# Fitting a nanobody to a Prevotella DUF4248 protein

A surface that mixes oily and charged side chains poses a chemical puzzle. Covering a nonpolar group releases water and tends to favor association, but covering a polar one costs energy unless the binder replaces its hydrogen bonds. Our target, a DUF4248 domain-containing protein from Prevotella, presents such a mixture on its helices and loops.

Target sequence: MNDFEIRSYTKKDLALRYFPSATPHTAVNRLMSWICRCQPLTAALAKQGYRKTSKWFSAREVRLIVEYLGGP

Starting nanobody: EVQLVESGGGLVQAGGSLRLSCAASGFTFSNYAMYWYRQAPGKQRVVVASIASFGLTNYSNSVKGRFTISRDNAKNTVYLQMNSLKPEDTAVYYCARNSIRGGELYPHWGQGTQVTVSS

Predicted complex (target, then binder):
């Protein structure tokens, strides 16, 4: 059962949802690598005002990540 | 099983228009962003346009202003309206969505539909 909730998350918390067995640092690096390799997602996030230096994703940004990559 | 079936391709004169369709099945269509890619002869497959479930769109610079992506979630269908077509738009056009498999981003592709633009 997938009970993942669309809401805001820190980058760490969202990344650990995708990679629960990884360290937080490794999980964040992997998630950010997936996002960067998905150019339409990168463009969509930029249109929402996302900045690479942010420590969190808004609910709308999380929705985009899930739509473009699939859910955790 | 994810299935994506493209249609609407064909031969058209430069300056003409075509509308591509992609019928989707085997997944909850409204949960995914949908893409159109194209592959010109001898080139790699590249993104043309994308659309989120709530209508947020993005386009490559080469098609911006000429192509319009849209979706109908009730019909599980994504469209590409192609206007002011140029010979450079000649390619096989693919409908796509992504998933995660084995820690990898894994695109699901349709069979593609050929678009040929003659001068």
């Amino acid at each position: 059962m997938n009970d993942f909730e669309i809401r805001s998350y820190t980058k760490k918390d969202l990344a650990l949802r995708y990679f629960p067995s990884a360290t937080p640092h490794t999980a964040v690096n992997r998630l950010m690598s997936w996002i960067c390799r998905c150019q339409p997602l990168t463009a969509a996030l930029a249109k929402q005002g996302y900045r690479k230096t942010s420590k969190w994703f808004s609910a709308r940004e999380v929705r985009l990540i899930v739509e473009y990559l699939g859910g955790p | 099983e994810v299935q994506l079936v493209e249609s609407g391709g064909g031969l058209v004169q430069a300056g003409g228009s075509l509308r591509l369709s992609c019928a989707a099945s085997g997944f909850t269509f409204s949960n995914y962003a949908m893409y159109w890619y194209r592959q010109a002869p001898g080139k790699q497959r590249v993104v043309v346009a994308s659309i989120a479930s709530f209508g947020l769109t993005n386009y490559s610079n080469s098609v911006k202003g000429r192509f319009t992506i849209s979706r109908d979630n009730a019909k599980n269908t994504v469209y590409l309206q192609m206007n002011s077509l140029k010979p450079e738009d000649t390619a096989v056009y693919y409908c796509a969505r992504n998933s995660i498999r084995g820690g990898e981003l894994y695109p699901h592709w349709g069979q593609g539909t050929q678009v040929t633009v003659s001068s």

Every structure and binding outcome here is computed, and none is measured. Numbering runs sequentially along each chain rather than by an antibody scheme, and CDR1 to CDR3 are the nanobody's variable loops. Each design is built from and compared with the current lead. Initially that is the starting nanobody, whose placement on the target is uncertain.

## N58Q

Lengthening the binder's Asn58 to glutamine in CDR2 leaves predicted affinity about the same. The amide gains a little reach, but neither version docks convincingly, so the starting sequence stays.

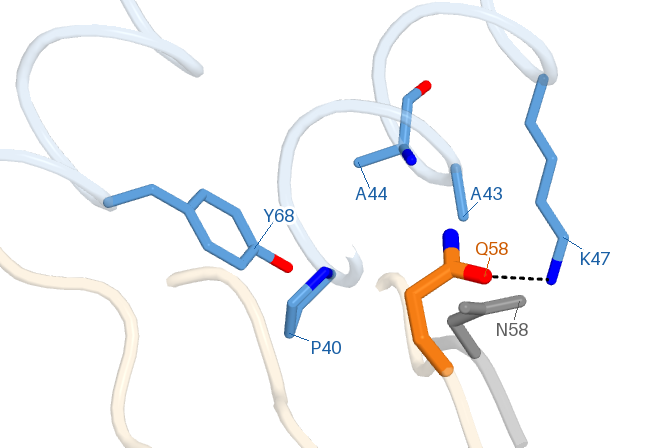
N58Q, with the old side chain in gray, the new one in orange, and target residues including Pro40, Ala43 and Lys47 in blue. Here and below, any dashes link polar atoms that lie close in one sampled model; only those that persist from model to model count as bonds in the text.

## A33R

Predicted affinity decreases when arginine replaces Ala33 in CDR1. A methyl group becomes a long, charged chain, though without a reliable complex no contact can be blamed. Alanine stays.

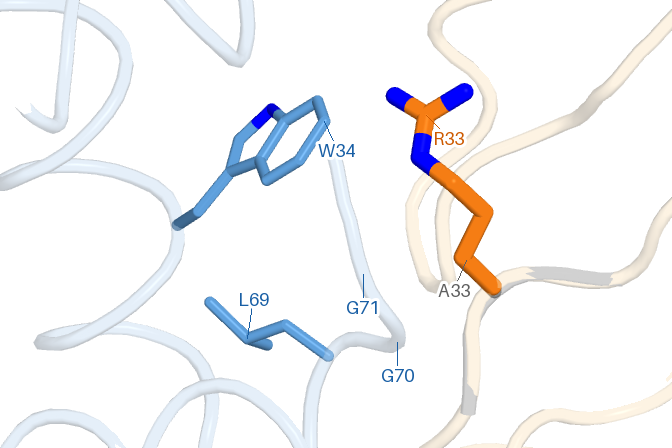
A33R near target Trp34, Leu69 and Gly70, with the old binder overlaid on the new pose.

## N98G

Glycine in place of CDR3's Asn98 decreases predicted affinity and is dropped. Removing the side chain may loosen the loop, but the placement is too uncertain to tell.

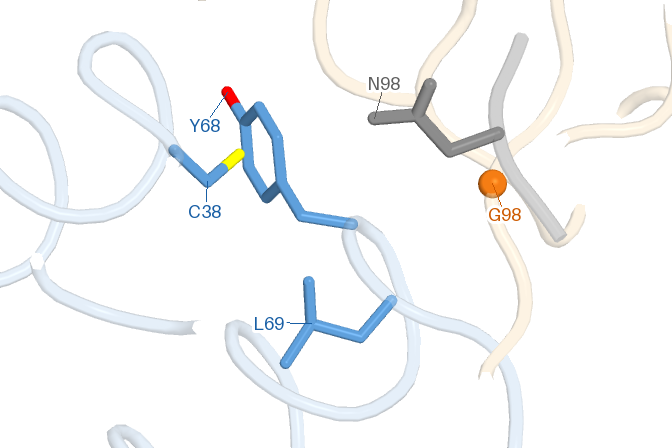
N98G beside target Cys38, Tyr68 and Leu69.

## A33Y

With tyrosine at binder position 33, predicted affinity decreases. The model again offers no dependable contacts. Tyrosine and arginine are both much larger than the retained alanine, which suggests a size limit.

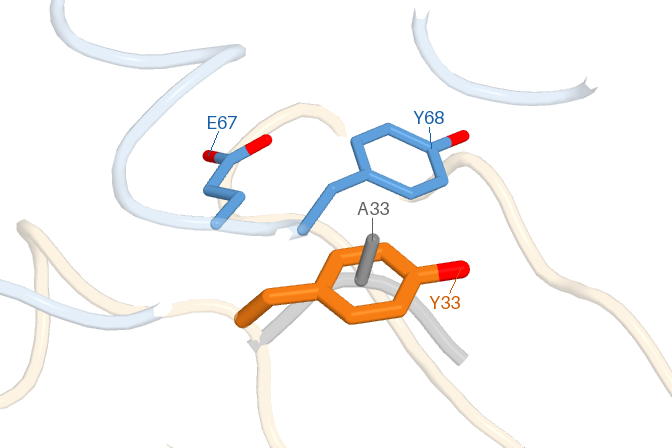
A33Y beside target Glu67 and Tyr68.

## P107A

Changing Pro107 to alanine in CDR3 makes little difference to predicted affinity. Freeing the backbone from proline's ring leaves the docking unresolved, and the substitution is not kept.

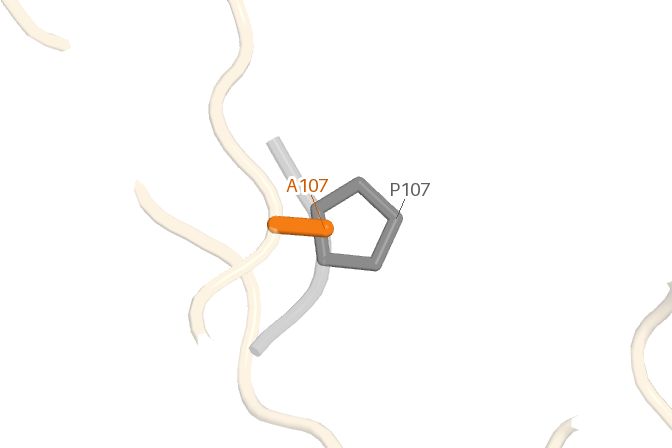
P107A, with no target residue near enough to draw.

## S99L+I100V

This design swaps CDR3's Ser99 for leucine and Ile100 for valine, and predicted affinity decreases. One side chain grows as its neighbor shrinks. Their effects cannot be separated or traced to trustworthy contacts, and the pair is dropped.

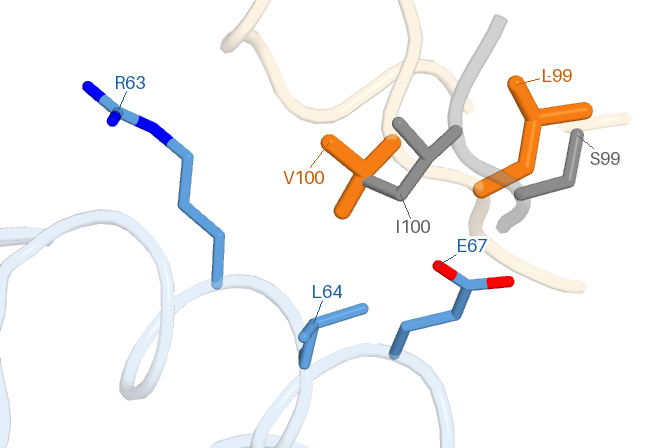
S99L+I100V near target Arg63, Leu64 and Glu67, with the old binder overlaid on the new pose.

## F54L

Replacing Phe54 with leucine in CDR2 decreases predicted affinity. The position stays nonpolar but loses its flat ring, and the unsettled model cannot say why that matters. Phenylalanine remains.

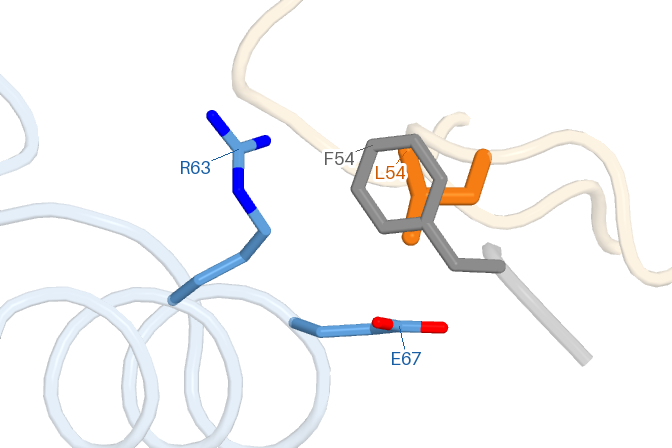
F54L beside target Arg63 and Glu67.

## S53R

Predicted affinity decreases with arginine in place of CDR2's Ser53. A bulky cation may be a poor substitute for a compact hydroxyl, although there is no credible complex to check this against. Serine stays.

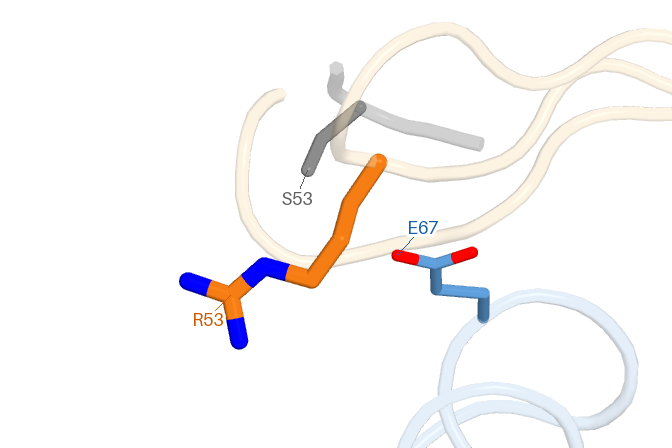
S53R near target Glu67, with the old binder overlaid on the new pose.

## N58Y

Tyrosine in place of the binder's Asn58 increases predicted affinity. The nanobody now takes a well-defined position, with Tyr58 lying against target Gln39, Pro40 and Ala43 and hydrogen bonding to Gln39.

Proline and alanine offer a small nonpolar shelf, which a broad ring can plausibly cover better than the amides of asparagine or glutamine. This design becomes the current lead.

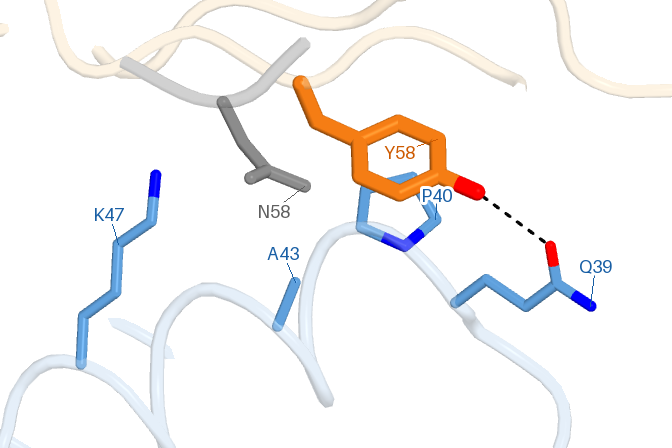
N58Y beside target Gln39, Pro40, Ala43 and Lys47.

## F54L with Tyr58 in place

On the new lead, leucine at binder position 54 leaves predicted affinity essentially unchanged. Phe54 rests against target Leu64, whereas leucine only grazes target Arg63.

The ring's contact seems dispensable here, although the same substitution was unfavorable in the starting sequence. An outcome can depend on its background. Phe54 is retained.

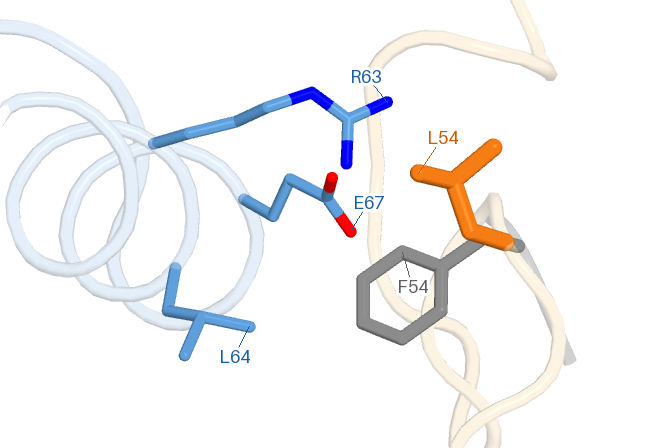
F54L beside target Arg63, Leu64 and Glu67.

## A33H+L105W

Histidine replaces Ala33 in CDR1, tryptophan replaces Leu105 in CDR3, and predicted affinity decreases sharply. In the current lead, Ala33 nestles against target Glu67 and Tyr68, with a backbone-to-backbone hydrogen bond to Glu67, while Leu105 leans on target Trp34.

The variant loses its defined placement and is discarded. Both substitutions add bulk where the proteins already touch, so either could be responsible.

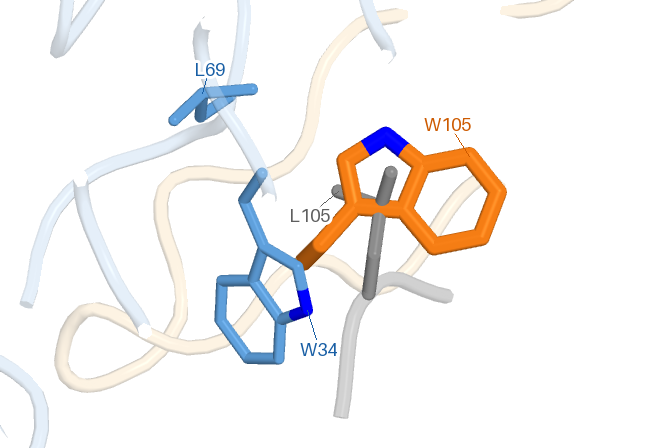
L105W near target Trp34 and Leu69, with the variant overlaid on the earlier pose.

## A33F

Phenylalanine at binder position 33, on its own, causes a large decrease in predicted affinity. Alanine's close fit against target Glu67 and Tyr68 gives way to an uncertain complex.

Backbones must approach closely to hydrogen bond, probably leaving room for little more than a methyl group. That reading fits the arginine, tyrosine and histidine designs too. Ala33 stays.

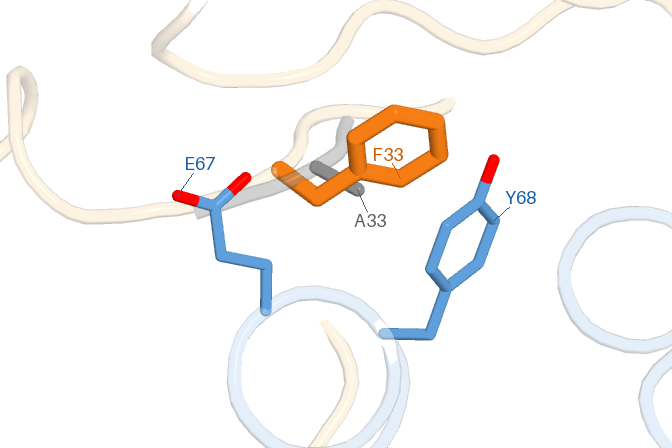
A33F beside target Glu67 and Tyr68.

## Y35L

Predicted affinity increases when CDR1's Tyr35 becomes leucine. Tyrosine touches target Cys38, Pro40 and Tyr68 and hydrogen bonds to the Tyr68 backbone. Leucine keeps only the packing against Pro40 and Tyr68.

Nearby, binder Ser50 gains packing and a hydrogen bond with target Tyr68, binder Ala52 loses touch with that residue, and binder Phe54 reaches target Arg63. A smaller side chain may let the surfaces settle together more comfortably. The current lead now carries Y35L+N58Y.

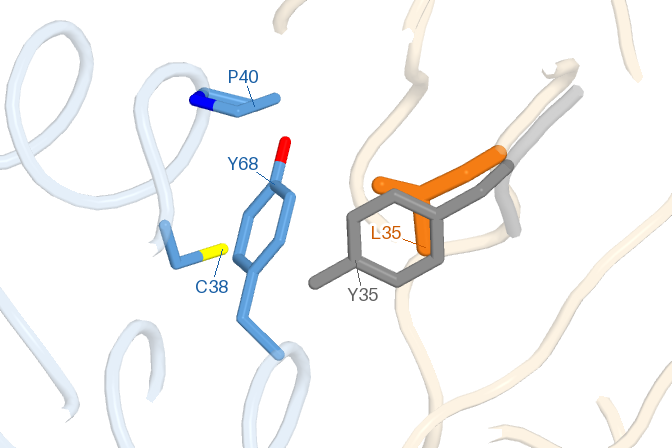
Y35L beside target Cys38, Pro40 and Tyr68.

## L35H

Exchanging the binder's new Leu35 for histidine holds predicted affinity about level. Both side chains sit against target Pro40 and Tyr68. The neighboring changes reverse, with binder Ala52 regaining its contact and Ser50 and Phe54 giving up their new ones.

Those extra contacts therefore seem unlikely to explain leucine's advantage over tyrosine. Smaller size, which histidine shares, is a better candidate. The lead keeps leucine.

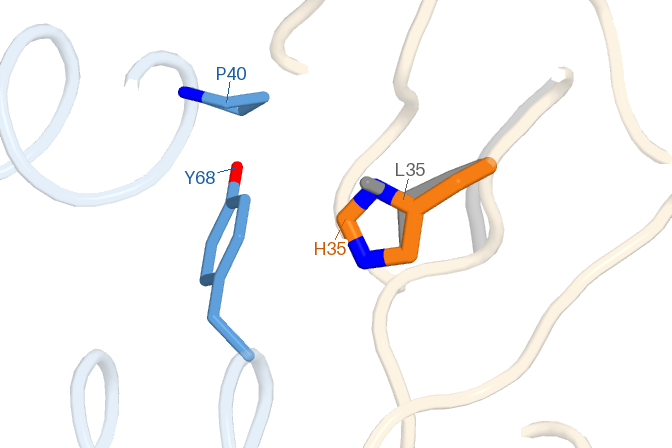
L35H beside target Pro40 and Tyr68.

## L35H+I100V

Combining histidine at binder position 35 with valine at CDR3 position 100 increases predicted affinity. His35 preserves the packing against target Pro40 and Tyr68. Val100, like isoleucine, meets target Tyr18 and Trp34, and it also touches Gly70. The hydrogen bond to the target's Leu69 backbone shifts from the backbone of binder residue 100 to that of Ser99. Binder Ala52 again replaces Ser50 against target Tyr68.

Since L35H alone is neutral, the gain points to valine, at least alongside His35. One carbon fewer may let the loop seat differently while still covering the aromatic patch. The earlier, unfavorable design with I100V also contained S99L and lacked Tyr58. Both His35 and Val100 enter the current lead.

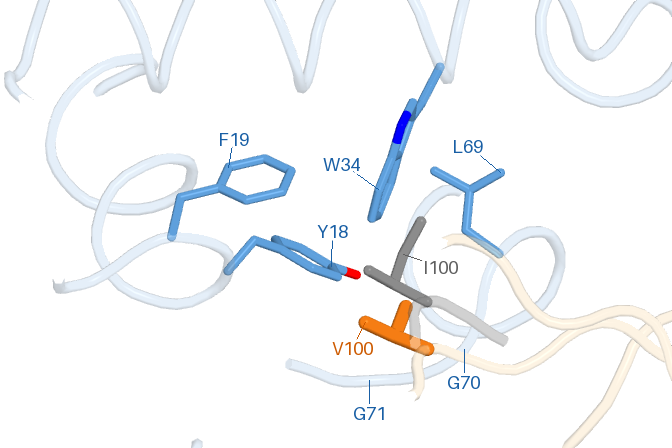
I100V among target residues including Tyr18, Trp34, Leu69 and Gly70.

## Y32R+L56N

With arginine for CDR1's Tyr32 and asparagine for CDR2's Leu56, predicted affinity decreases. Tyr32 only brushes target Glu67 and Gly70, while arginine hydrogen bonds to the Glu67 backbone. Leu56 lies against target Ala44 and Lys47, and asparagine trades that packing for a hydrogen bond to Lys47. Binder Tyr58 recovers a bond to target Gln39 that the lead no longer has, but Ser99 loses its bond to target Leu69.

New hydrogen bonds must compete with water, so they may not repay lost nonpolar contact. Neither substitution is tested alone, and neither is kept.

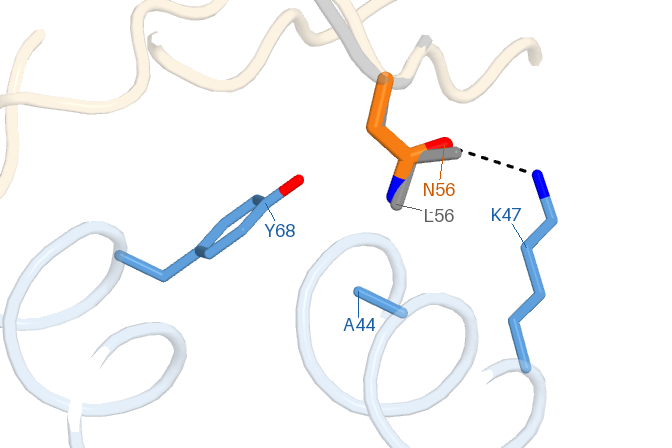
L56N beside target Ala44, Lys47 and Tyr68.

## N98Y+V100L

Enlarging CDR3's Asn98 to tyrosine and Val100 to leucine decreases predicted affinity steeply. Asn98 hydrogen bonds to the target's Tyr68 backbone and presses against Leu69, whereas tyrosine merely skims Tyr68, Leu69 and Gly70. Leu100 still meets target Tyr18 and Trp34, but loses Gly70 and takes over the Leu69 backbone bond from binder Ser99.

Leucine's contacts resemble those of the original isoleucine, so losing Asn98 is the likelier culprit. That agrees with N98G, though this pair cannot prove it. The lead is unchanged.

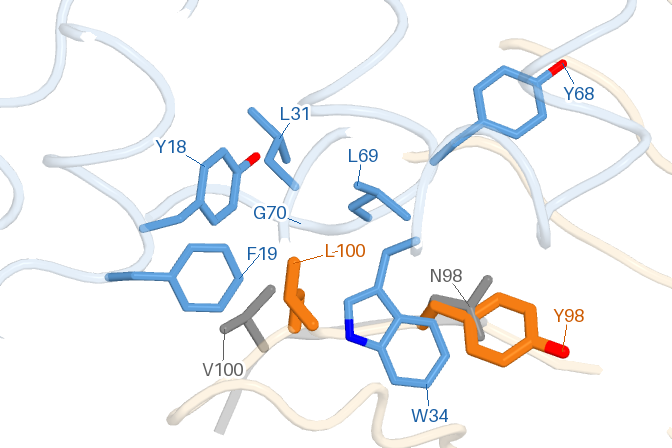
N98Y+V100L among target residues including Tyr18, Trp34, Tyr68 and Leu69.

## Y58R

Arginine in place of the binder's Tyr58 brings a large decrease in predicted affinity. In the current lead the ring covers target Gln39, Pro40 and Ala43, and without it the nanobody can no longer be placed reliably. A flexible, charged chain probably suits that shelf poorly. Tyrosine stays.

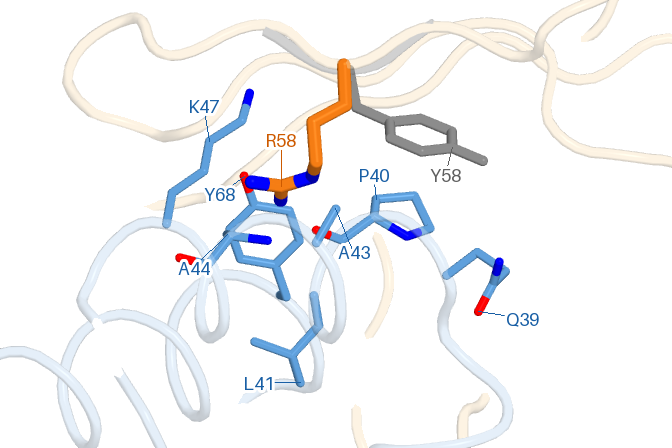
Y58R near target Gln39, Pro40, Ala43 and Lys47, with the variant overlaid on the earlier pose.

## The resulting nanobody

The best design overall is Y35H+N58Y+I100V. Its predicted affinity is far higher than that of the start, and its interface is modelled with confidence.

Final sequence: EVQLVESGGGLVQAGGSLRLSCAASGFTFSNYAMHWYRQAPGKQRVVVASIASFGLTYYSNSVKGRFTISRDNAKNTVYLQMNSLKPEDTAVYYCARNSVRGGELYPHWGQGTQVTVSS

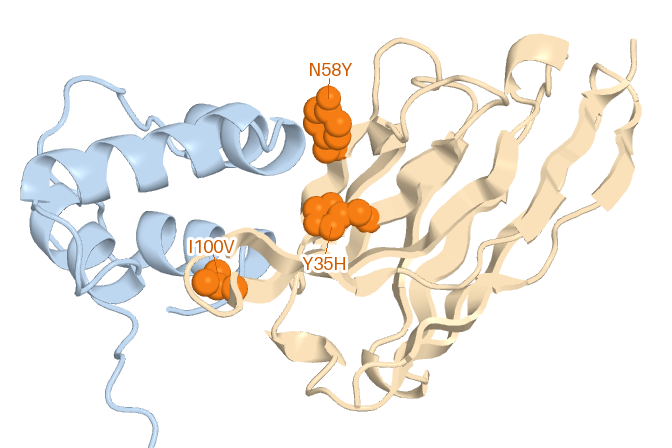
The whole complex, with the target in pale blue, the binder in pale orange, and the Y35H+N58Y+I100V side chains as orange spheres.

## What this target wants from a binder

The predictions favor an aromatic ring at binder position 58, over target Gln39, Pro40 and Ala43. Tyrosine is the only ring tried, and its packing persists in the best design even though its hydrogen bond does not.

Along target Glu67 to Gly70, they favor compact residues that allow close access to the backbone: the binder's Ala33, Asn98 and Ser99. Binder position 35 does better with leucine or histidine than with tyrosine against target Pro40 and Tyr68. Modest aliphatic side chains suit the region around target Trp34, which Val100 and Leu105 cover.

CDR2 supplies most of the remaining modelled interface. Its Ser53 hydrogen bonds to target Arg63 and Glu67, Phe54 meets target Leu64, and Leu56 covers target Ala44 and Lys47.

The predictions argue most clearly against bulk at binder position 33 and against trading Tyr58 for arginine or an amide. More tentatively, because the evidence comes from paired substitutions or uncertain complexes, they discourage replacing Asn98, enlarging Ser53 or Leu105, and making Leu56 polar.